# Fitting a nanobody to an Actinomycetes sulfurtransferase

This site on an Actinomycetes sulfurtransferase poses a mixed chemical problem. Helices display tryptophan and leucine beside positively charged arginine, while a neighbouring stretch offers proline, valine and acidic side chains. A binder has to cover the greasy surfaces without stranding polar groups.

Target sequence: MSRRVLTTAAELRDLLGSDRPPAVLDVRWALGDPHGRDHYADGHIPGAVYVDLDTELAAPPSPRDGRHPLPDPDTFRSAVRRWGVREGQAVVVHDDLGNTAAARAWWLLRYAGLTDVTLLDGALGAWRAAGLPLETGIPAAPAPGDVVLRAGALPVTDADGAAELAADGL

Starting nanobody: QVQLVETGGGLVQAGGSLRLSCATSGFTSNVVVSGWYRQAPGKERELVASIFVDGSIMYADSVKGRFTISRDNAKNTISLEMNSLKPDDTAVYYCNIERVTEYLEVNWGQGTQVTVSS

Predicted complex (target, then binder):
Amino acid sequence: MSRRVLTTAAELRDLLGSDRPPAVLDVRWALGDPHGRDHYADGHIPGAVYVDLDTELAAPPSPRDGRHPLPDPDTFRSAVRRWGVREGQAVVVHDDLGNTAAARAWWLLRYAGLTDVTLLDGALGAWRAAGLPLETGIPAAPAPGDVVLRAGALPVTDADGAAELAADGL
Amino acid sequence: QVQLVETGGGLVQAGGSLRLSCATSGFTSNVVVSGWYRQAPGKERELVASIFVDGSIMYADSVKGRFTISRDNAKNTISLEMNSLKPDDTAVYYCNIERVTEYLEVNWGQGTQVTVSS
Repeated sequence: MSRRVLTTAAELRDLLGSDRPPAVLDVRWALGDPHGRDHYADGHIPGAVYVDLDTELAAPPSPRDGRHPLPDPDTFRSAVRRWGVREGQAVVVHDDLGNTAAARAWWLLRYAGLTDVTLLDGALGAWRAAGLPLETGIPAAPAPGDVVLRAGALPVTDADGAAELAADGL
Repeated sequence: QVQLVETGGGLVQAGGSLRLSCATSGFTSNVVVSGWYRQAPGKERELVASIFVDGSIMYADSVKGRFTISRDNAKNTISLEMNSLKPDDTAVYYCNIERVTEYLEVNWGQGTQVTVSS
């Protein structure tokens, strides 16, 4: 199923109304801005879950390890399940920073073995520009998910897209 | 056509240093992540270090504090400075880039051998 790495705002709108909606992860981080959670509370895609980059997408900083070290695999698995991601569920990730922060979540999820993970094309700005609805506030945490993660997955060319394009021509 | 060529591998004694360089050529827009990976004999290829489009960096635990990844966009190079080398660092080192368009495109170099003698 993972043939593309971008999902448009219109596609996400349709997916959210479907029988199998994706998990939507909102990485509202920006350098020098400690108020990401407040920005999420001021408006987010309906059903989106706030992801804290500094604590859920990184190990603690140290002089040895830098500001955003690779998170411990077990800690990251616990965070992904806490976000409510289920086995086989599509995941869409975005931020409000042109996906420069969201790319970290996207990469970590693929490194952990998930393949149906996309970035929102144009990030939150594209959602707003399409006039699509936002929720406010901090919703209750979702039910924990059951996704299975396998650390250390290599990045691969999305050859499924190339092979499926050839098959589709049949 | 994107090509990646690694240089700088070789034989070094434990405690020594090497600097690997990865020259990228061809069309390289939409790069989200650049990285160094390694593969020791009989093992799977593993992450060493990554540098993201926003400049943030991640290191594998086994190399933290000893290796430094850097990117020079003007020269289209990705470098890996390796210090305090150990025999366990012996591997073929590969650079890669990950590009996001409609699909994920991953390009790998052919690798450069690093051998650390005890």

All structures and effects here are computational: a prediction, not an assay, decided each outcome. Residues are numbered sequentially along each chain, not by an antibody scheme. Every substitution was made in the nanobody, and each step was compared with the current lead, the best design up to that point.

## The CDR3 loop and the CDR2 face

The Tyr103Leu variant was predicted to bind far more weakly than the starting design. In CDR3, Tyr103 had rested against the target's Arg4 and Gly161. Leucine kept a hydrophobic side chain but gave up the flat ring and hydroxyl. The variant yielded no reliable bound structure, so the loss could not be traced to a particular contact.

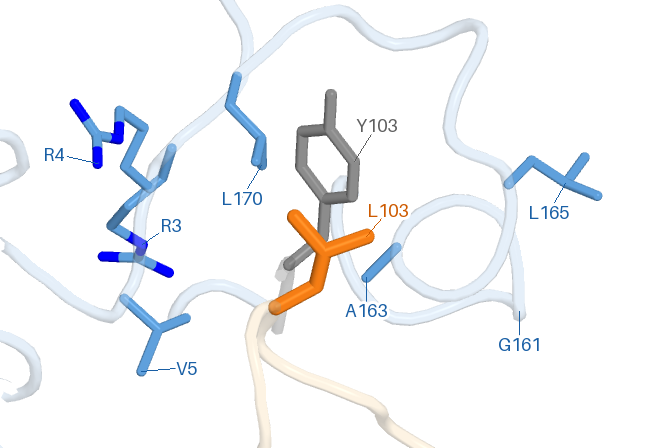
Tyr103Leu near target Arg4 and Gly161, with the old side chain in gray, the new one in orange and target residues in blue. The close-ups each come from a single predicted structure, whose polar contacts are dashed; the description keeps to bonds found in a majority of the models.

With Ser50Pro, the modelled hold on the target strengthened greatly. Ser50 in CDR2 had only grazed the target's Trp107, whereas proline packed against it. A compact nonpolar ring probably suited the indole better than a small hydroxyl did. Nanobody Met58 also reached target Pro69, while Tyr103 left target Arg4. This variant became the current lead.

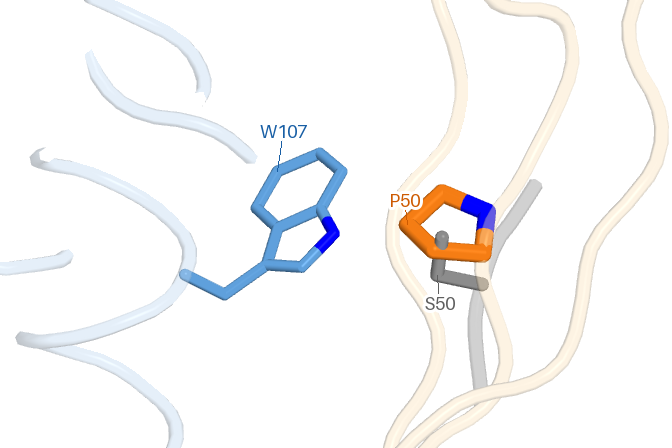
Ser50Pro beside target Trp107.

The predicted consequence of Asp54Glu was essentially unchanged binding, and the lead stayed. Both acids at this CDR2 position merely brushed the target's Thr100, so the extra methylene found no use. Nanobody Tyr103 moved from target Gly161 and Glu164 toward the target's N-terminus without an evident net cost.

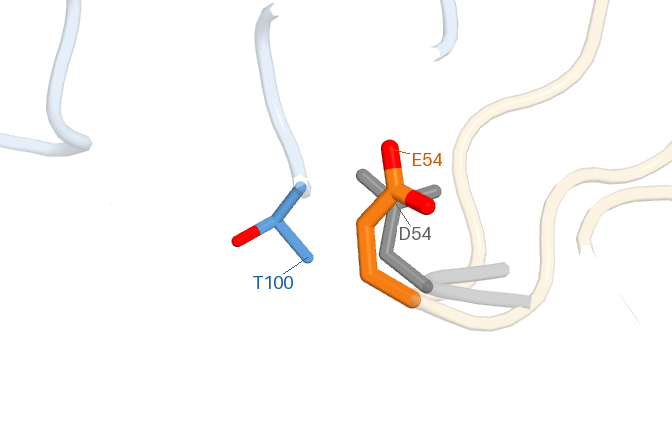
Asp54Glu near target Thr100.

The binder bearing Leu104Lys was expected to stick far less well than the lead. Leu104 in CDR3 had packed on the target's Trp106 and hydrogen-bonded through its backbone to target Asp158. Lysine still touched Trp106, but the backbone bonding vanished and its positive charge lay close to target Arg110. Repulsion and a loosened backbone probably both contributed.

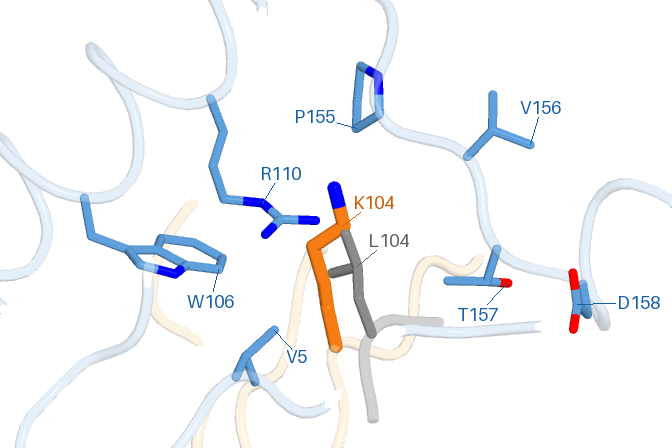
Leu104Lys among target Val5, Trp106, Arg110 and Asp158.

Met58Leu gave weaker computed binding. In CDR2, Met58 had lain across the target's Pro69, Leu70, Arg104, Trp107 and Leu108. Leucine kept these partners except Leu108, suggesting that the longer, unbranched methionine reached a spot that a branched chain of similar greasiness could not.

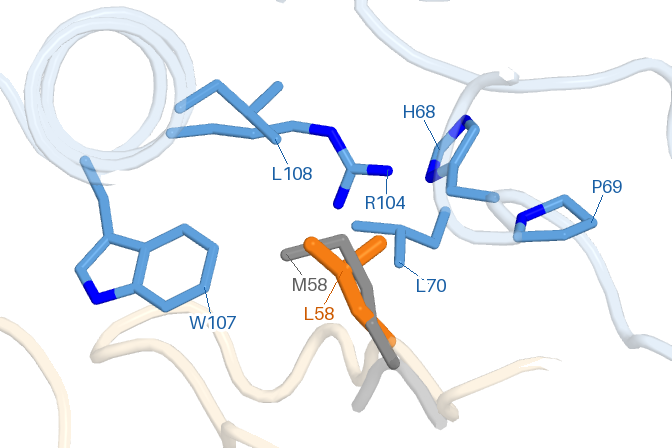
Met58Leu among target Pro69, Leu70, Arg104, Trp107 and Leu108.

When Pro50Tyr was applied, predicted binding fell sharply. Proline had sat against the target's Trp107, and with tyrosine no trustworthy complex emerged. An aromatic partner for tryptophan can look attractive, but this space probably accommodated only a small side chain.

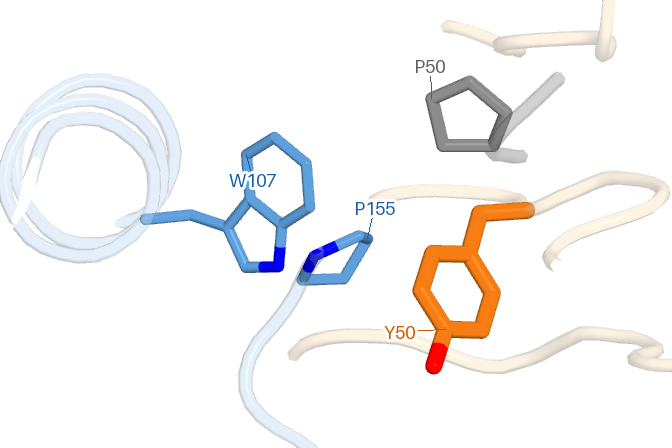
Pro50Tyr with target Trp107 and Pro155.

## Along the target's acidic stretch and the CDR2 rim

The Tyr103Gly variant was predicted to bind less strongly than the lead. In that lead, Tyr103 covered the target's Asp160, Gly161 and Glu164, whereas glycine barely reached target Val5. A new hydrogen bond from nanobody Ser56 to target Arg104 apparently did not make up for the uncovered surface.

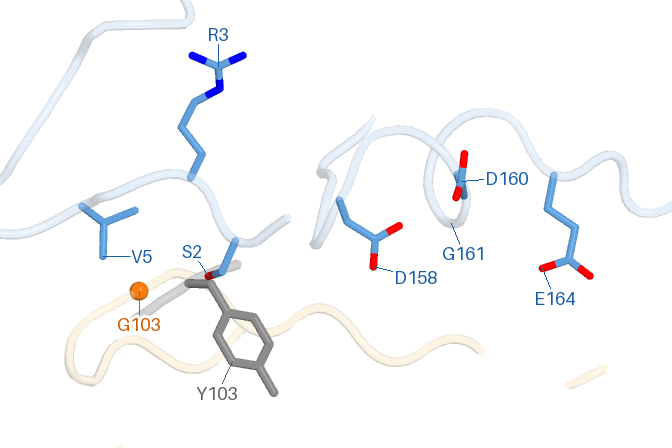
Tyr103Gly near target Val5, Asp160, Gly161 and Glu164.

Tyr103Met also weakened the modelled interaction. Methionine settled on the target's Asp158 instead of the patch that tyrosine had covered, and nanobody Glu105 lost its packing on target Leu165. A long, flexible chain seemed a poor stand-in for a broad ring.

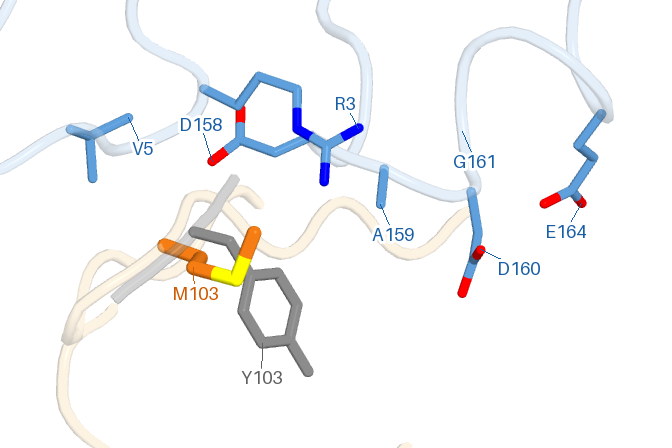
Tyr103Met near target Asp158, Asp160, Gly161 and Glu164.

The predicted result of Asp54Asn was binding on par with the lead, which was retained. Like aspartate, the neutral amide only skimmed the target's Thr100, and it also brushed target Trp29. The negative charge at this rim position therefore appeared dispensable.

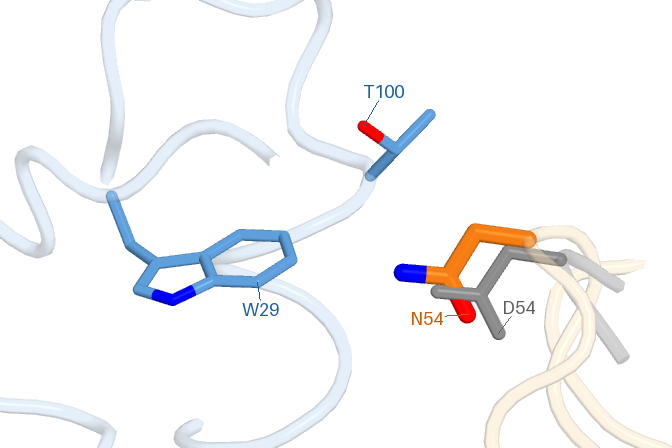
Asp54Asn near target Trp29 and Thr100.

The binder carrying Leu104Pro was expected to hold the target much more weakly. Proline touched the target's Val5 but lost leucine's packing on Trp106 and its backbone bonding to Asp158. Proline has no amide hydrogen to donate and restricts backbone shape. Since lysine had also lost this bonding, the pairing with Asp158 looked important.

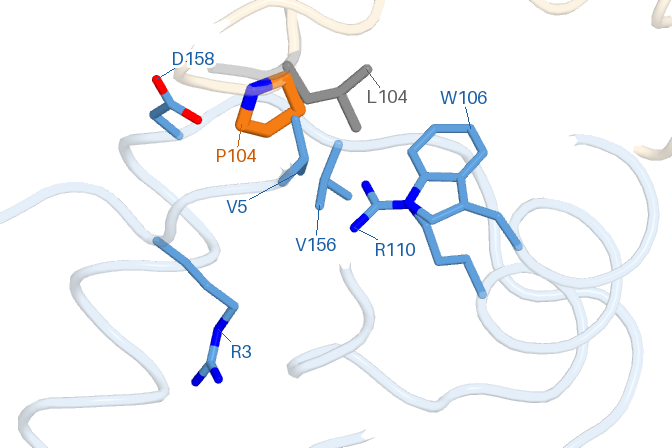
Leu104Pro with target Val5, Trp106 and Asp158.

Phe52Leu/Asp54Gln left computed binding about where it was, and neither substitution was carried forward. In CDR2, leucine packed on the target's Arg104 and Trp107 as phenylalanine had. Glutamine reached target Trp29 and hydrogen-bonded to His68, while nanobody Met58 and Tyr103 gave up some of their contacts. Gains and losses may have cancelled, and neither substitution could be judged separately.

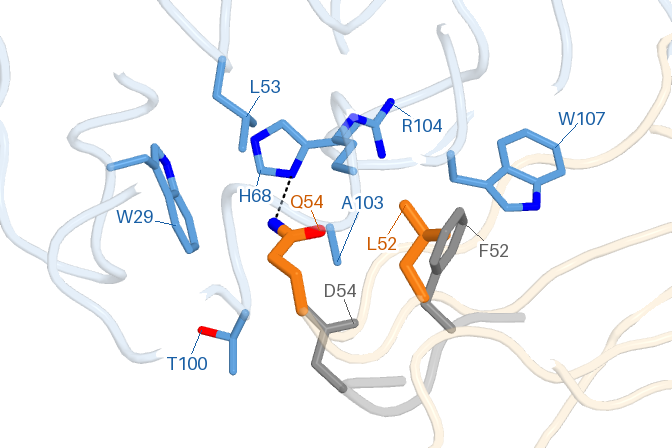
Phe52Leu/Asp54Gln among target Trp29, His68, Thr100, Arg104 and Trp107.

## Around the target's tryptophans and Pro155

When Val33Phe was introduced, predicted binding dropped steeply. Val33 in CDR1 had packed on the target's Trp107, and the phenylalanine variant could not be placed on the target with confidence. As at nanobody position 50, a large ring probably crowded a space that a small side chain already filled.

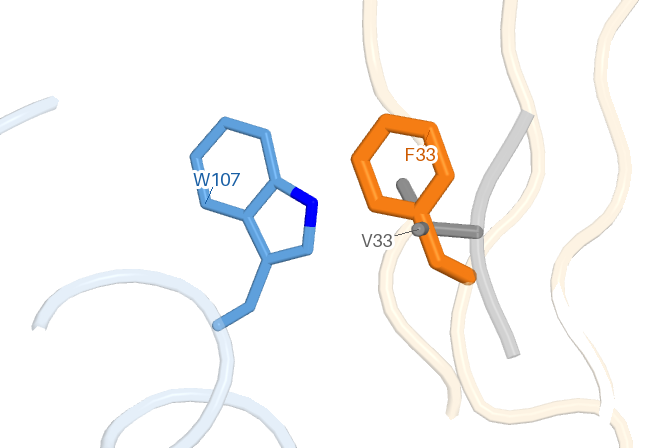
Val33Phe beside target Trp107.

The Tyr103Ala variant bound less strongly than the lead in the prediction. Its methyl group only brushed the target's Arg3, Val5 and Asp158, abandoning tyrosine's patch around Gly161. Together with the leucine, glycine and methionine results, this suggested that the position favored ring shape over hydrophobicity alone.

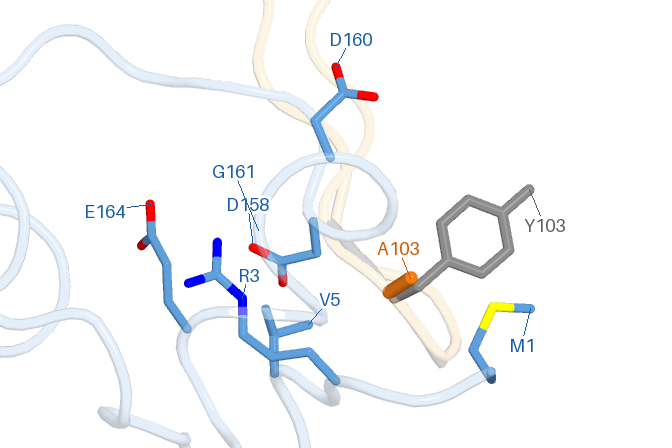
Tyr103Ala near target Val5, Asp158, Gly161 and Glu164.

The computed consequence of Glu98Ile was greatly weakened binding. Glu98 in CDR3 had hydrogen-bonded to the target's Trp107 and packed on Pro155. Isoleucine, whose side chain cannot accept a hydrogen bond, touched target Val156 instead. The whole nanobody shifted, and its Met58 and Val100 lost contacts. The carboxylate had probably helped fix the binding orientation amid otherwise greasy packing.

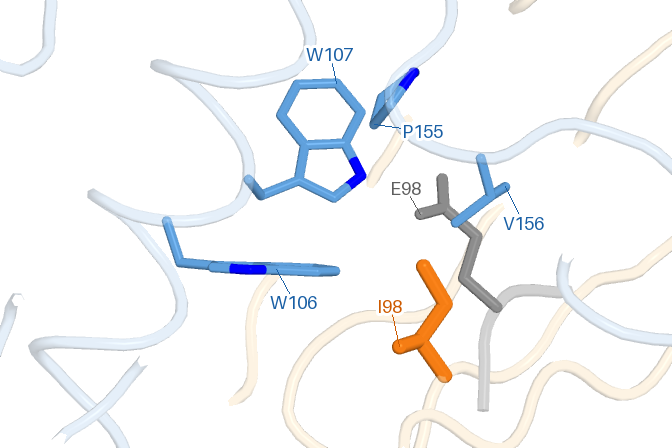
Glu98Ile among target Trp106, Trp107, Pro155 and Val156.

The binder with Val106Ser was expected to stick far worse than the lead. Val106 in CDR3 had packed on the target's Pro155 and Val156, with a backbone hydrogen bond to Thr157. Serine barely met Pro155. Nanobody Glu98 gained a salt bridge with target Arg110 but lost its bond to Trp107. Valine's branched, nonpolar shape likely held this segment in register.

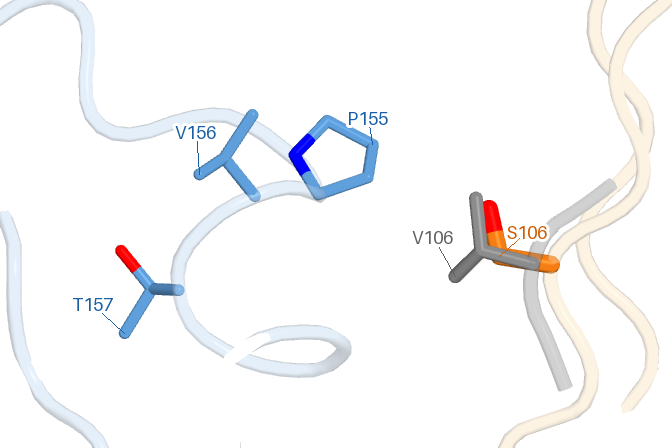
Val106Ser beside target Pro155, Val156 and Thr157.

## The flanks of the interface

Glu102Ile/Tyr103His gave weaker predicted binding. In CDR3, Glu102 had hardly touched the target, whereas isoleucine packed on target Arg4 and paired its backbone with Val5. Histidine kept tyrosine's contacts with target Asp160 and Gly161 but missed Glu164. That shorter reach would fit the other results at position 103, although the blame could not be assigned to either substitution alone.

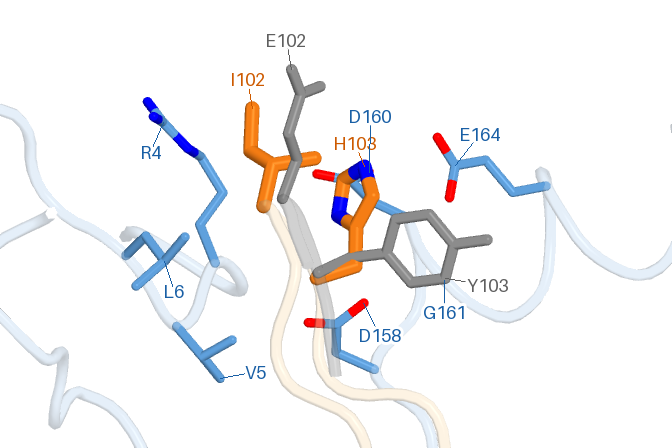
Glu102Ile/Tyr103His near target Arg4, Val5, Asp160, Gly161 and Glu164.

With Val32Leu/Glu102Arg, the modelled interaction strengthened, and the pair entered the lead. Val32 in CDR1 had only grazed the target's Ala103 and Trp106, while the longer leucine packed against both. Arg102 remained in slight contact with target Val5 and Leu6 and also brushed Glu164. Fuller packing and a more favorable charge near that acid were both plausible causes, but neither was tested alone.

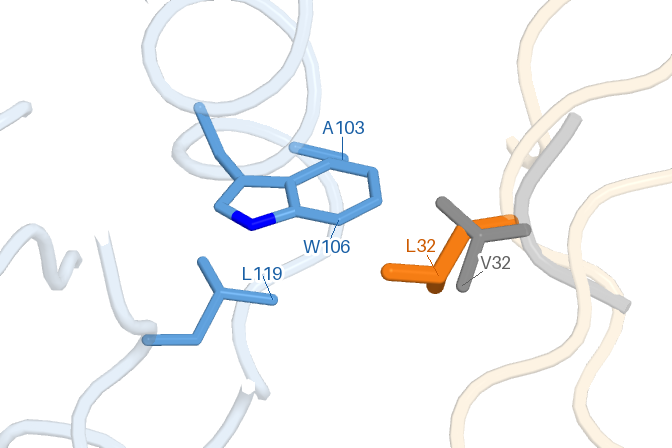
Val32Leu beside target Ala103, Trp106 and Leu119.

The Tyr59Arg variant was predicted to bind more strongly than the lead and replaced it. Tyr59 in CDR2 had barely touched the target's Leu70. Arginine was similarly peripheral, brushing target Leu70 and Arg64, and nanobody Met58 lost contact with target Trp107. These contacts did not explain the gain.

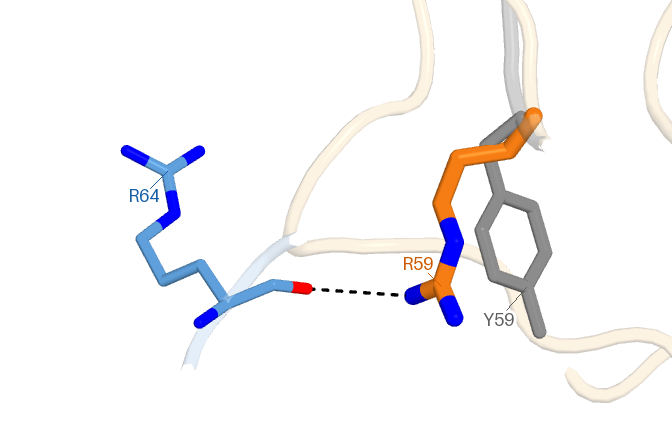
Tyr59Arg near target Arg64.

## The whole interface

The best design carried Val32Leu/Ser50Pro/Tyr59Arg/Glu102Arg. It had a confidently modelled interface and was predicted to bind far more strongly than the starting nanobody.

Final nanobody: QVQLVETGGGLVQAGGSLRLSCATSGFTSNVLVSGWYRQAPGKERELVAPIFVDGSIMRADSVKGRFTISRDNAKNTISLEMNSLKPDDTAVYYCNIERVTRYLEVNWGQGTQVTVSS

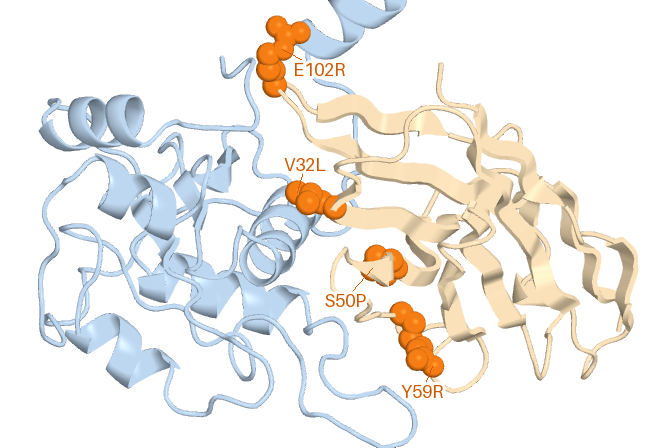
The final complex, with the target in pale blue, the nanobody in pale orange and side chains that differ from the start as orange spheres.

The predictions favored close, size-matched packing around the target's Trp106 and Trp107. Against Trp107, that meant compact nonpolar residues at nanobody positions 33 and 50, valine and proline, with Glu98 supplying a hydrogen bond and, in the final model, a salt bridge to target Arg110. Met58 provided the flexible reach to target Leu108. Leu32 filled in beside Trp106, though its benefit was seen only together with Arg102.

In CDR3, the predictions favored tyrosine at 103 by the target's acidic stretch, leucine at 104 with its backbone paired to target Asp158, and valine at 106 against target Pro155 and Val156. At the rim, nanobody position 54 tolerated an acid or an amide, and arginine was preferred to tyrosine at 59 for reasons that stayed unclear.

The changes to avoid, by the same predictions, were bulky aromatics at nanobody positions 33 and 50, a branched replacement for Met58, a hydrophobic one for Glu98, loss of the ring at 103, lysine or proline at 104, and a small polar side chain at 106.